Q: The target is the probable GTP-binding protein EngB from Gammaproteobacteria.

Target sequence: MAQAPPDRGREVAFAGRSNAGKSSALNVICAQRNLARTSKTPGRTRLINFFSVTEDTRLVDLPGYGYAKVSQKTKEEWQQHLADYLERRRSLAGLVVLMDIRHPLTDYDMQILQWAAAGELPVHVLLTKADKLKRGPAKAALLGVRKALEEAGIPATVQLFSALKRTGVDEVRARLDDWLGLE

Starting binder: QEIEDPFEFDPDDEEDMKILLKILESILNFLRRRIKSGGMSPEQLEPLKKFYKEILDIYESILEWFEQ

A model of the two together, with the target as the first chain:
Amino acid sequence: MAQAPPDRGREVAFAGRSNAGKSSALNVICAQRNLARTSKTPGRTRLINFFSVTEDTRLVDLPGYGYAKVSQKTKEEWQQHLADYLERRRSLAGLVVLMDIRHPLTDYDMQILQWAAAGELPVHVLLTKADKLKRGPAKAALLGVRKALEEAGIPATVQLFSALKRTGVDEVRARLDDWLGLE
Amino acid sequence: QEIEDPFEFDPDDEEDMKILLKILESILNFLRRRIKSGGMSPEQLEPLKKFYKEILDIYESILEWFEQ
């Protein structure tokens, strides 16, 4: 957290496996909002990126699991820093978790959800790449993931999302505005 | 063979059924891991196990359809 802004105001973090479409989702979400960026170009290690929305509000791009092959020790250090961030960051108002709709609720997803629960952090799930599925399977994934999280005791909201077709962009923006206290 | 699916999609669509099978498998794996991870009261765990069994029954029905 050495490069994090002061822990003031409000922020919303984005998490997902490297192939869950997080970069594409952020690009689509940010492009229509003209968000200012405060991120640094990564050197030799993946860093948490902060994007200013207002003076006191931010979007946070968390490093994904499997972003690059790294030693087991380096992976453990990432996970510990990420868990600490999710548990301790007081300005963190919510977490958006991206899951490929065809492979939801992976081990990585469960780990992030458990860390969020430990911090009592509100969670909103994007089932990404929804354009890859017909309506039936997409609805099955949506309802199945919602029920699974409910029965698992993990409070979360879930929506379909497609960066390609811009499905659900307004919905996630509304969630961000609510969590960041914007209007 | 038809499956009992509250989501009302076409059970004759082989591609849809293959995708559904993968989604259900992901859900089953998640539920199994959640059950094993502990930290739930019996009152919380019972509906979770019931849902797991419901999903497993659907999954096995679809799998049998493909294995014929």

A: All the structures and binding effects discussed here are computed predictions, not measurements.

Q: The first mutant combines p.Leu20Gln, p.Arg34His and p.Phe51Leu. What do these binder positions touch, and how does it fare?

A: In binder helix 1, Leu20 grazes target Ala140, while Arg34 lies against target Met110 and Ala152 and hydrogen-bonds to the latter's backbone. Phe51, in helix 2, covers target Lys147, Ala148 and Glu151. The mutant is far inferior by the score, so the starting design remains the incumbent, the best so far.

Gln20 makes only light contact, and His34 and Leu51 keep their predecessors' neighbours. However, position 34 loses its hydrogen bond, and binder Arg33 loses one to the backbone of target Leu105. These losses may outweigh some new packing elsewhere, but no single swap can be blamed.

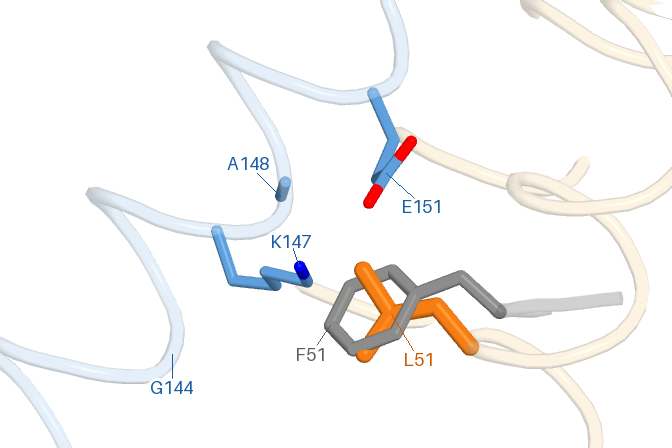
Binder swap p.Phe51Leu, with the old side chain gray, the new one orange, and target Gly144, Lys147, Ala148 and Glu151 blue. Only one of the repeated predictions is pictured each time, with dashes for its possible hydrogen bonds; the description keeps to bonds found in a majority of the models.

Q: What about p.Lys22Pro?

A: Lys22, in binder helix 1, only brushes target Arg102. The swap is predicted to be neutral and is not kept. Pro22 skims target Arg102 and His103, while binder Leu20 and Ile23 settle against target Pro137 and Arg102, respectively. That packing may offset proline's usual cost in a helix.

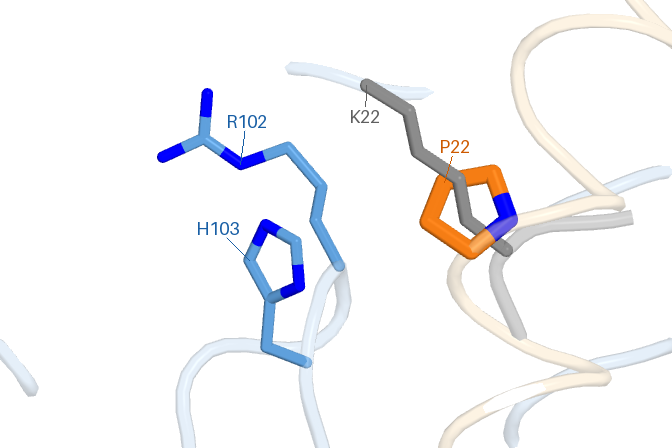
Swap p.Lys22Pro beside target Arg102 and His103.

Q: And p.Arg34Phe, p.Met40Glu and p.Phe51Val together?

A: Binder Arg34 and Phe51 make the contacts already described, and Met40, in a loop, grazes target Glu151 and Ala152. This mutant is predicted to be severely damaging and is dropped. It cannot be placed on the target with confidence, so there are no contacts to explain the result.

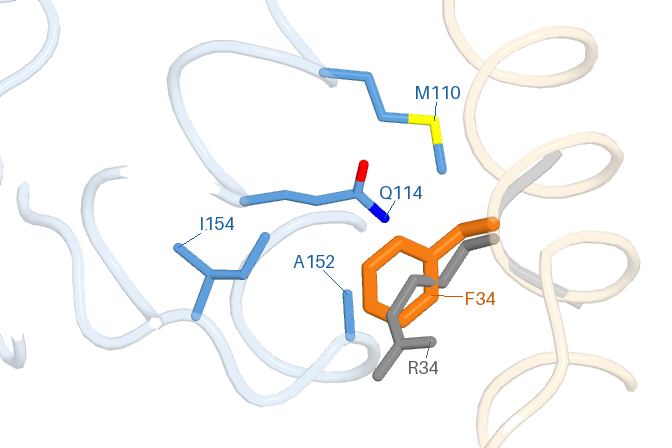
Swap p.Arg34Phe with target Met110, Gln114, Ala152 and Ile154.

Q: How does p.Ile27Leu do?

A: Ile27, in binder helix 1, rests on target Gly144. The swap is predicted to weaken binding greatly, and the incumbent stays. Leu27 reaches target Val145 as well, but binder Phe30 loses target Leu149. Glycine lets a helix approach closely, so leucine's different branching may upset a snug fit.

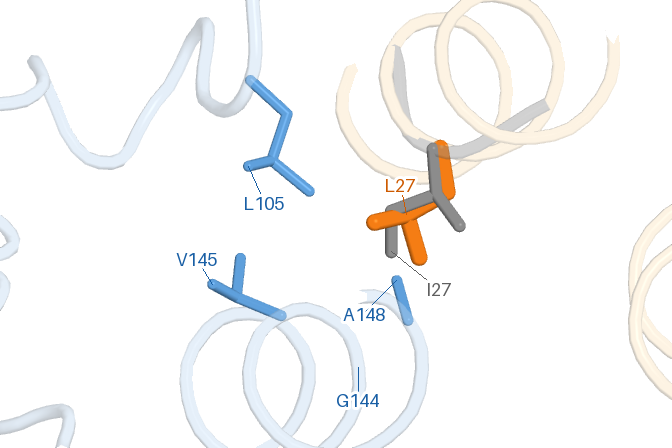
Swap p.Ile27Leu among target Leu105, Gly144, Val145 and Ala148.

Q: What happens with p.Lys22Pro, p.Ser37Met and p.Pro47Arg?

A: All three old residues make light contact: in helix 1, Lys22 with target Arg102 and Ser37 with target Met110 and Gln114; in helix 2, Pro47 with target Glu151. The mutant outperforms the incumbent in silico and replaces it, carrying all three swaps forward.

Met37 now nestles against target Met110 and Gln114, Arg47 forms a salt bridge with target Glu151, and the contacts seen earlier with Pro22 return. Since Pro22 alone is neutral, methionine's longer reach or the change at 47 probably contributes, though neither is tested alone.

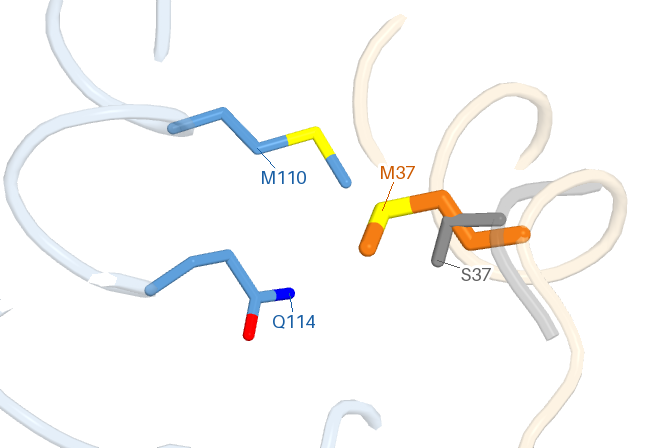
Swap p.Ser37Met beside target Met110 and Gln114.

Q: What does p.Ile23Leu do on that background?

A: Ile23, in binder helix 1, sits against target Arg102, Pro104 and Ala141. The mutant underperforms in silico and is set aside. Leu23 trades target Arg102 for Ala140, and binder Glu15 gains a salt bridge to target Lys134. As at position 27, isoleucine's shape seems to fit better.

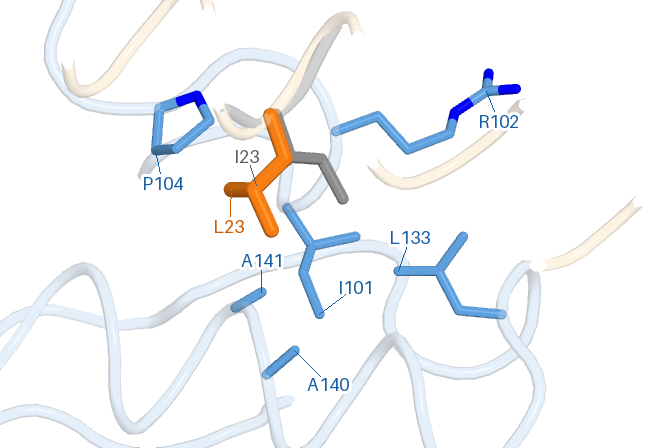
Swap p.Ile23Leu among target residues including Arg102, Pro104, Ala140 and Ala141.

Q: And p.Arg34Val by itself?

A: Binder Arg34 still touches target Met110 and Ala152, with its hydrogen bond intact. The prediction is neutral, so arginine stays. Val34 keeps only the packing against Ala152, which suggests that the hydrogen bond is dispensable here and may not explain the earlier losses involving this position.

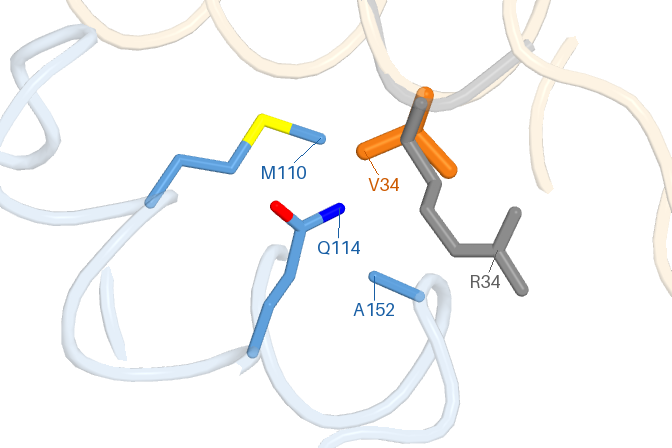
Swap p.Arg34Val near target Met110, Gln114 and Ala152.

Q: What comes of p.Glu8Gln?

A: Glu8, in the binder's opening loop, has no lasting target contact. By the score, the mutant is level with the incumbent, which stays. Gln8 merely grazes target Gly136, so the charge here probably matters little.

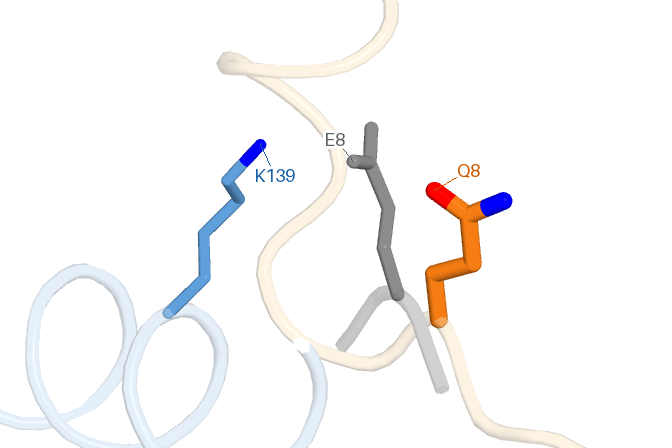
Swap p.Glu8Gln with target Lys139.

Q: How about p.Ile19Gln?

A: Ile19, in binder helix 1, leans on target Leu133. This swap is predicted to strengthen binding, and the mutant becomes the incumbent. Gln19 keeps that contact, adds target Pro137, and hydrogen-bonds to the backbone of target Lys132 and Lys134.

Binder Glu15 now lies against target Lys134, binder Asp16 forms a salt bridge with that lysine, and binder Ser26 meets target His103. The likely advantage is that glutamine's amide satisfies backbone groups that a hydrocarbon side chain cannot.

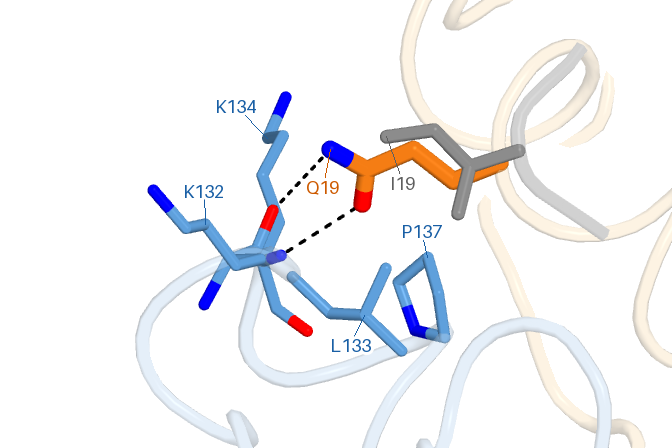
Swap p.Ile19Gln beside target Lys132, Leu133, Lys134 and Pro137.

Q: What do p.Asp12Asn, p.Arg33Met and p.Arg34Val do together?

A: Asp12, in the binder's opening loop, has no stable partner on the target. In helix 1, Arg33 touches target Met110 and forms a salt bridge with target Asp107, while Arg34 holds target Met110 and Ala152. The combination is predicted to be tolerated, without gain, and is not adopted.

Asn12 stays unengaged. Met33 and Val34 preserve the packing but lose the polar bonds, and binder Phe30 loses target Ile154. A new salt bridge from binder Glu8 to target Lys139 may compensate, or packing may simply suffice here.

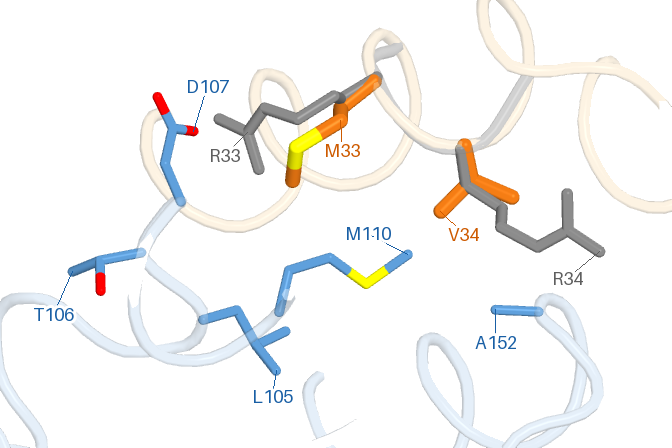
Swaps p.Arg33Met and p.Arg34Val with target Leu105, Thr106, Asp107, Met110 and Ala152.

Q: And p.Asp5Glu?

A: Asp5, also in that loop, makes no persistent target contact. The swap is predicted to be neutral and is left out. Glu5 finds no partner either, as might be expected for a small change that preserves charge.

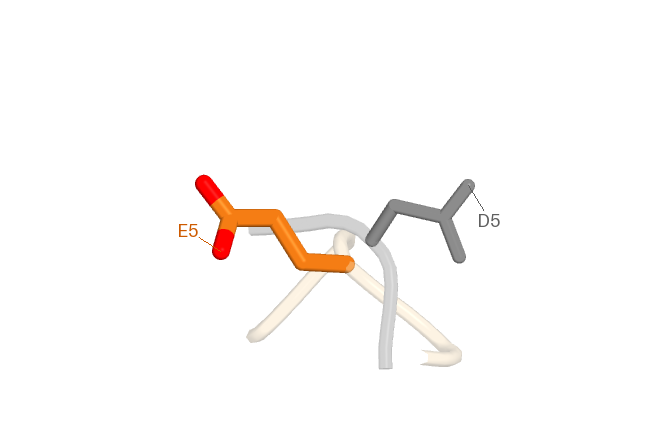
Swap p.Asp5Glu, with no target residue near enough to draw.

Q: How does p.Arg47Ala fare?

A: Binder Arg47 lies along target Glu151 and pairs with its charge. The mutant is neither superior nor inferior by the score, so Arg47 remains. Ala47 hardly reaches the glutamate, implying that the salt bridge adds little. The earlier three-swap gain may owe more to Met37, or to removing proline from helix 2.

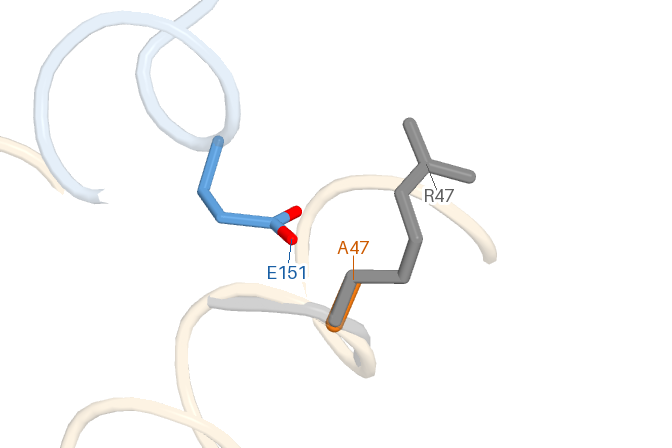
Swap p.Arg47Ala beside target Glu151.

Q: What about p.Pro6Ala?

A: Pro6, in the binder's opening loop, rests on target Leu143. In silico the mutant matches the incumbent without displacing it. Ala6 keeps the contact and binder Ile3 joins in, while binder Ile23 loses target Arg102. Proline's ring appears unnecessary here.

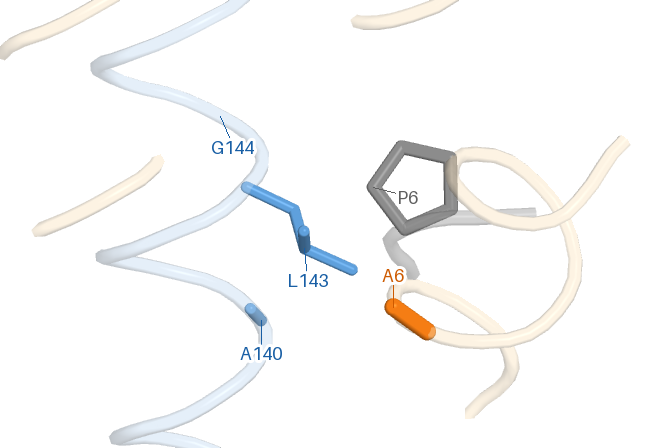
Swap p.Pro6Ala near target Ala140, Leu143 and Gly144.

Q: And p.Pro6Ile with p.Asp16Met and p.Lys36Ala?

A: Binder Pro6 touches target Leu143. In helix 1, Asp16 pairs with target Lys134 and contacts target Pro137, while Lys36 has no regular target partner. The set is predicted to be neutral and is not carried forward.

Ile6 adds target Lys147, Met16 keeps Pro137 without the salt bridge, and Ala36 stays unengaged. Binder Glu8 pairs with target Lys139, and binder Ile23 exchanges target Arg102 for Pro137. Gains and losses plausibly cancel.

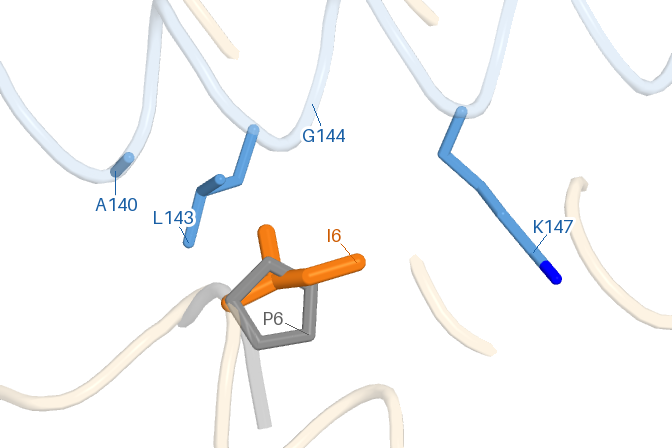
Swap p.Pro6Ile near target Ala140, Leu143, Gly144 and Lys147.

Q: What does p.Arg34Val do now that binder Gln19 is present?

A: Binder Arg34 again starts against target Met110 and Ala152. The swap is predicted to be tolerated but no better, and the incumbent holds. Val34 retains only Ala152, binder Ile23 gains target Pro137, and binder Phe30 loses target Ile154. Arginine's hydrogen bond once more looks optional.

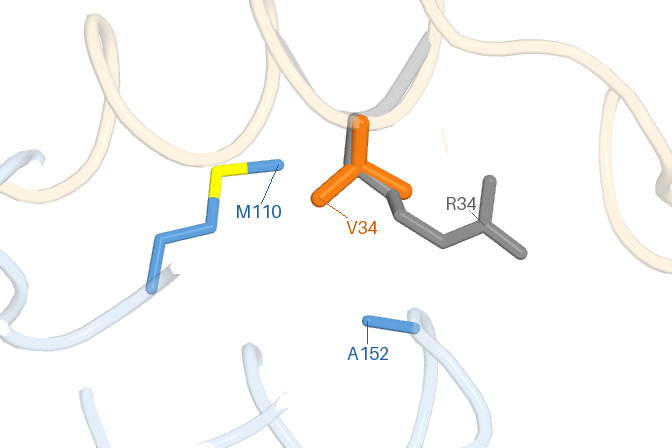
Swap p.Arg34Val beside target Met110 and Ala152.

Q: How about p.Met40Leu?

A: In the incumbent, Met40 sits in the loop between the helices with no consistent target contact. Predicted binding is essentially unchanged, so methionine stays. Leu40 brushes target Ala152, and binder Gln19 loses its hydrogen bond to target Lys132, a distant change the contacts do not explain.

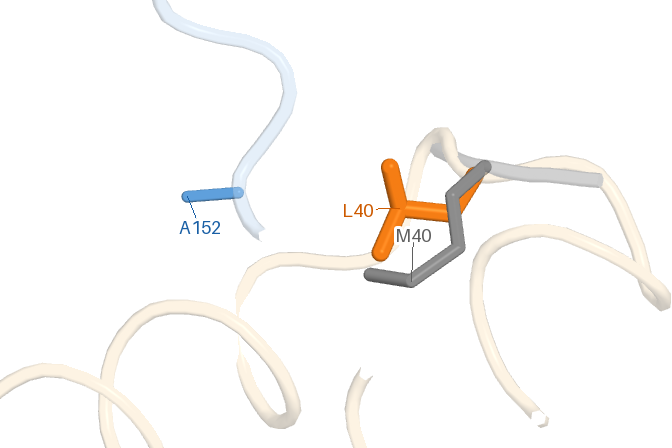
Swap p.Met40Leu near target Ala152.

Q: Which design is best overall?

A: The incumbent carrying p.Ile19Gln, p.Lys22Pro, p.Ser37Met and p.Pro47Arg. It is superior to the start by the score, and its interface is predicted with confidence.

Final binder: QEIEDPFEFDPDDEEDMKQLLPILESILNFLRRRIKMGGMSPEQLERLKKFYKEILDIYESILEWFEQ

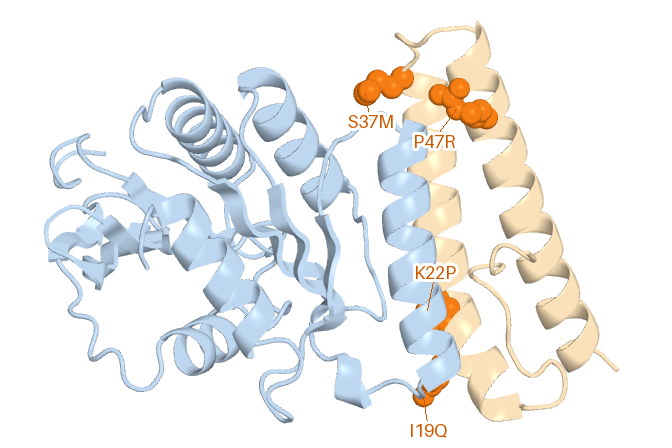
The whole final complex, with the target pale blue, the binder pale orange, and side chains that differ from the start as orange spheres.

Q: What does this target want from a binder?

A: The predictions favor a hydrophobic helical face with polar edges. Binder Ile23 and Ile27 fit against target Ala141 and Gly144, and binder Phe30 spans target Leu105, Met110, Ala148, Ala152 and Ile154. Binder Leu31, Leu48 and Phe51 extend the packing, though they and Phe30 are never varied alone.

At one end, the predictions favor glutamine at binder position 19, bonding to the target backbone, with acidic neighbours near target Lys134. At the other, they favor Met37 against target Met110 and Gln114, together with replacement of binder Pro47. Binder positions 6, 16, 33, 34 and 47 tolerate certain nonpolar substitutes, so individual salt bridges seem secondary.

They argue against leucine at binder position 23 or 27, and against the combinations that put a ring at 34 while shrinking Phe51, although the responsible swap there remains unresolved.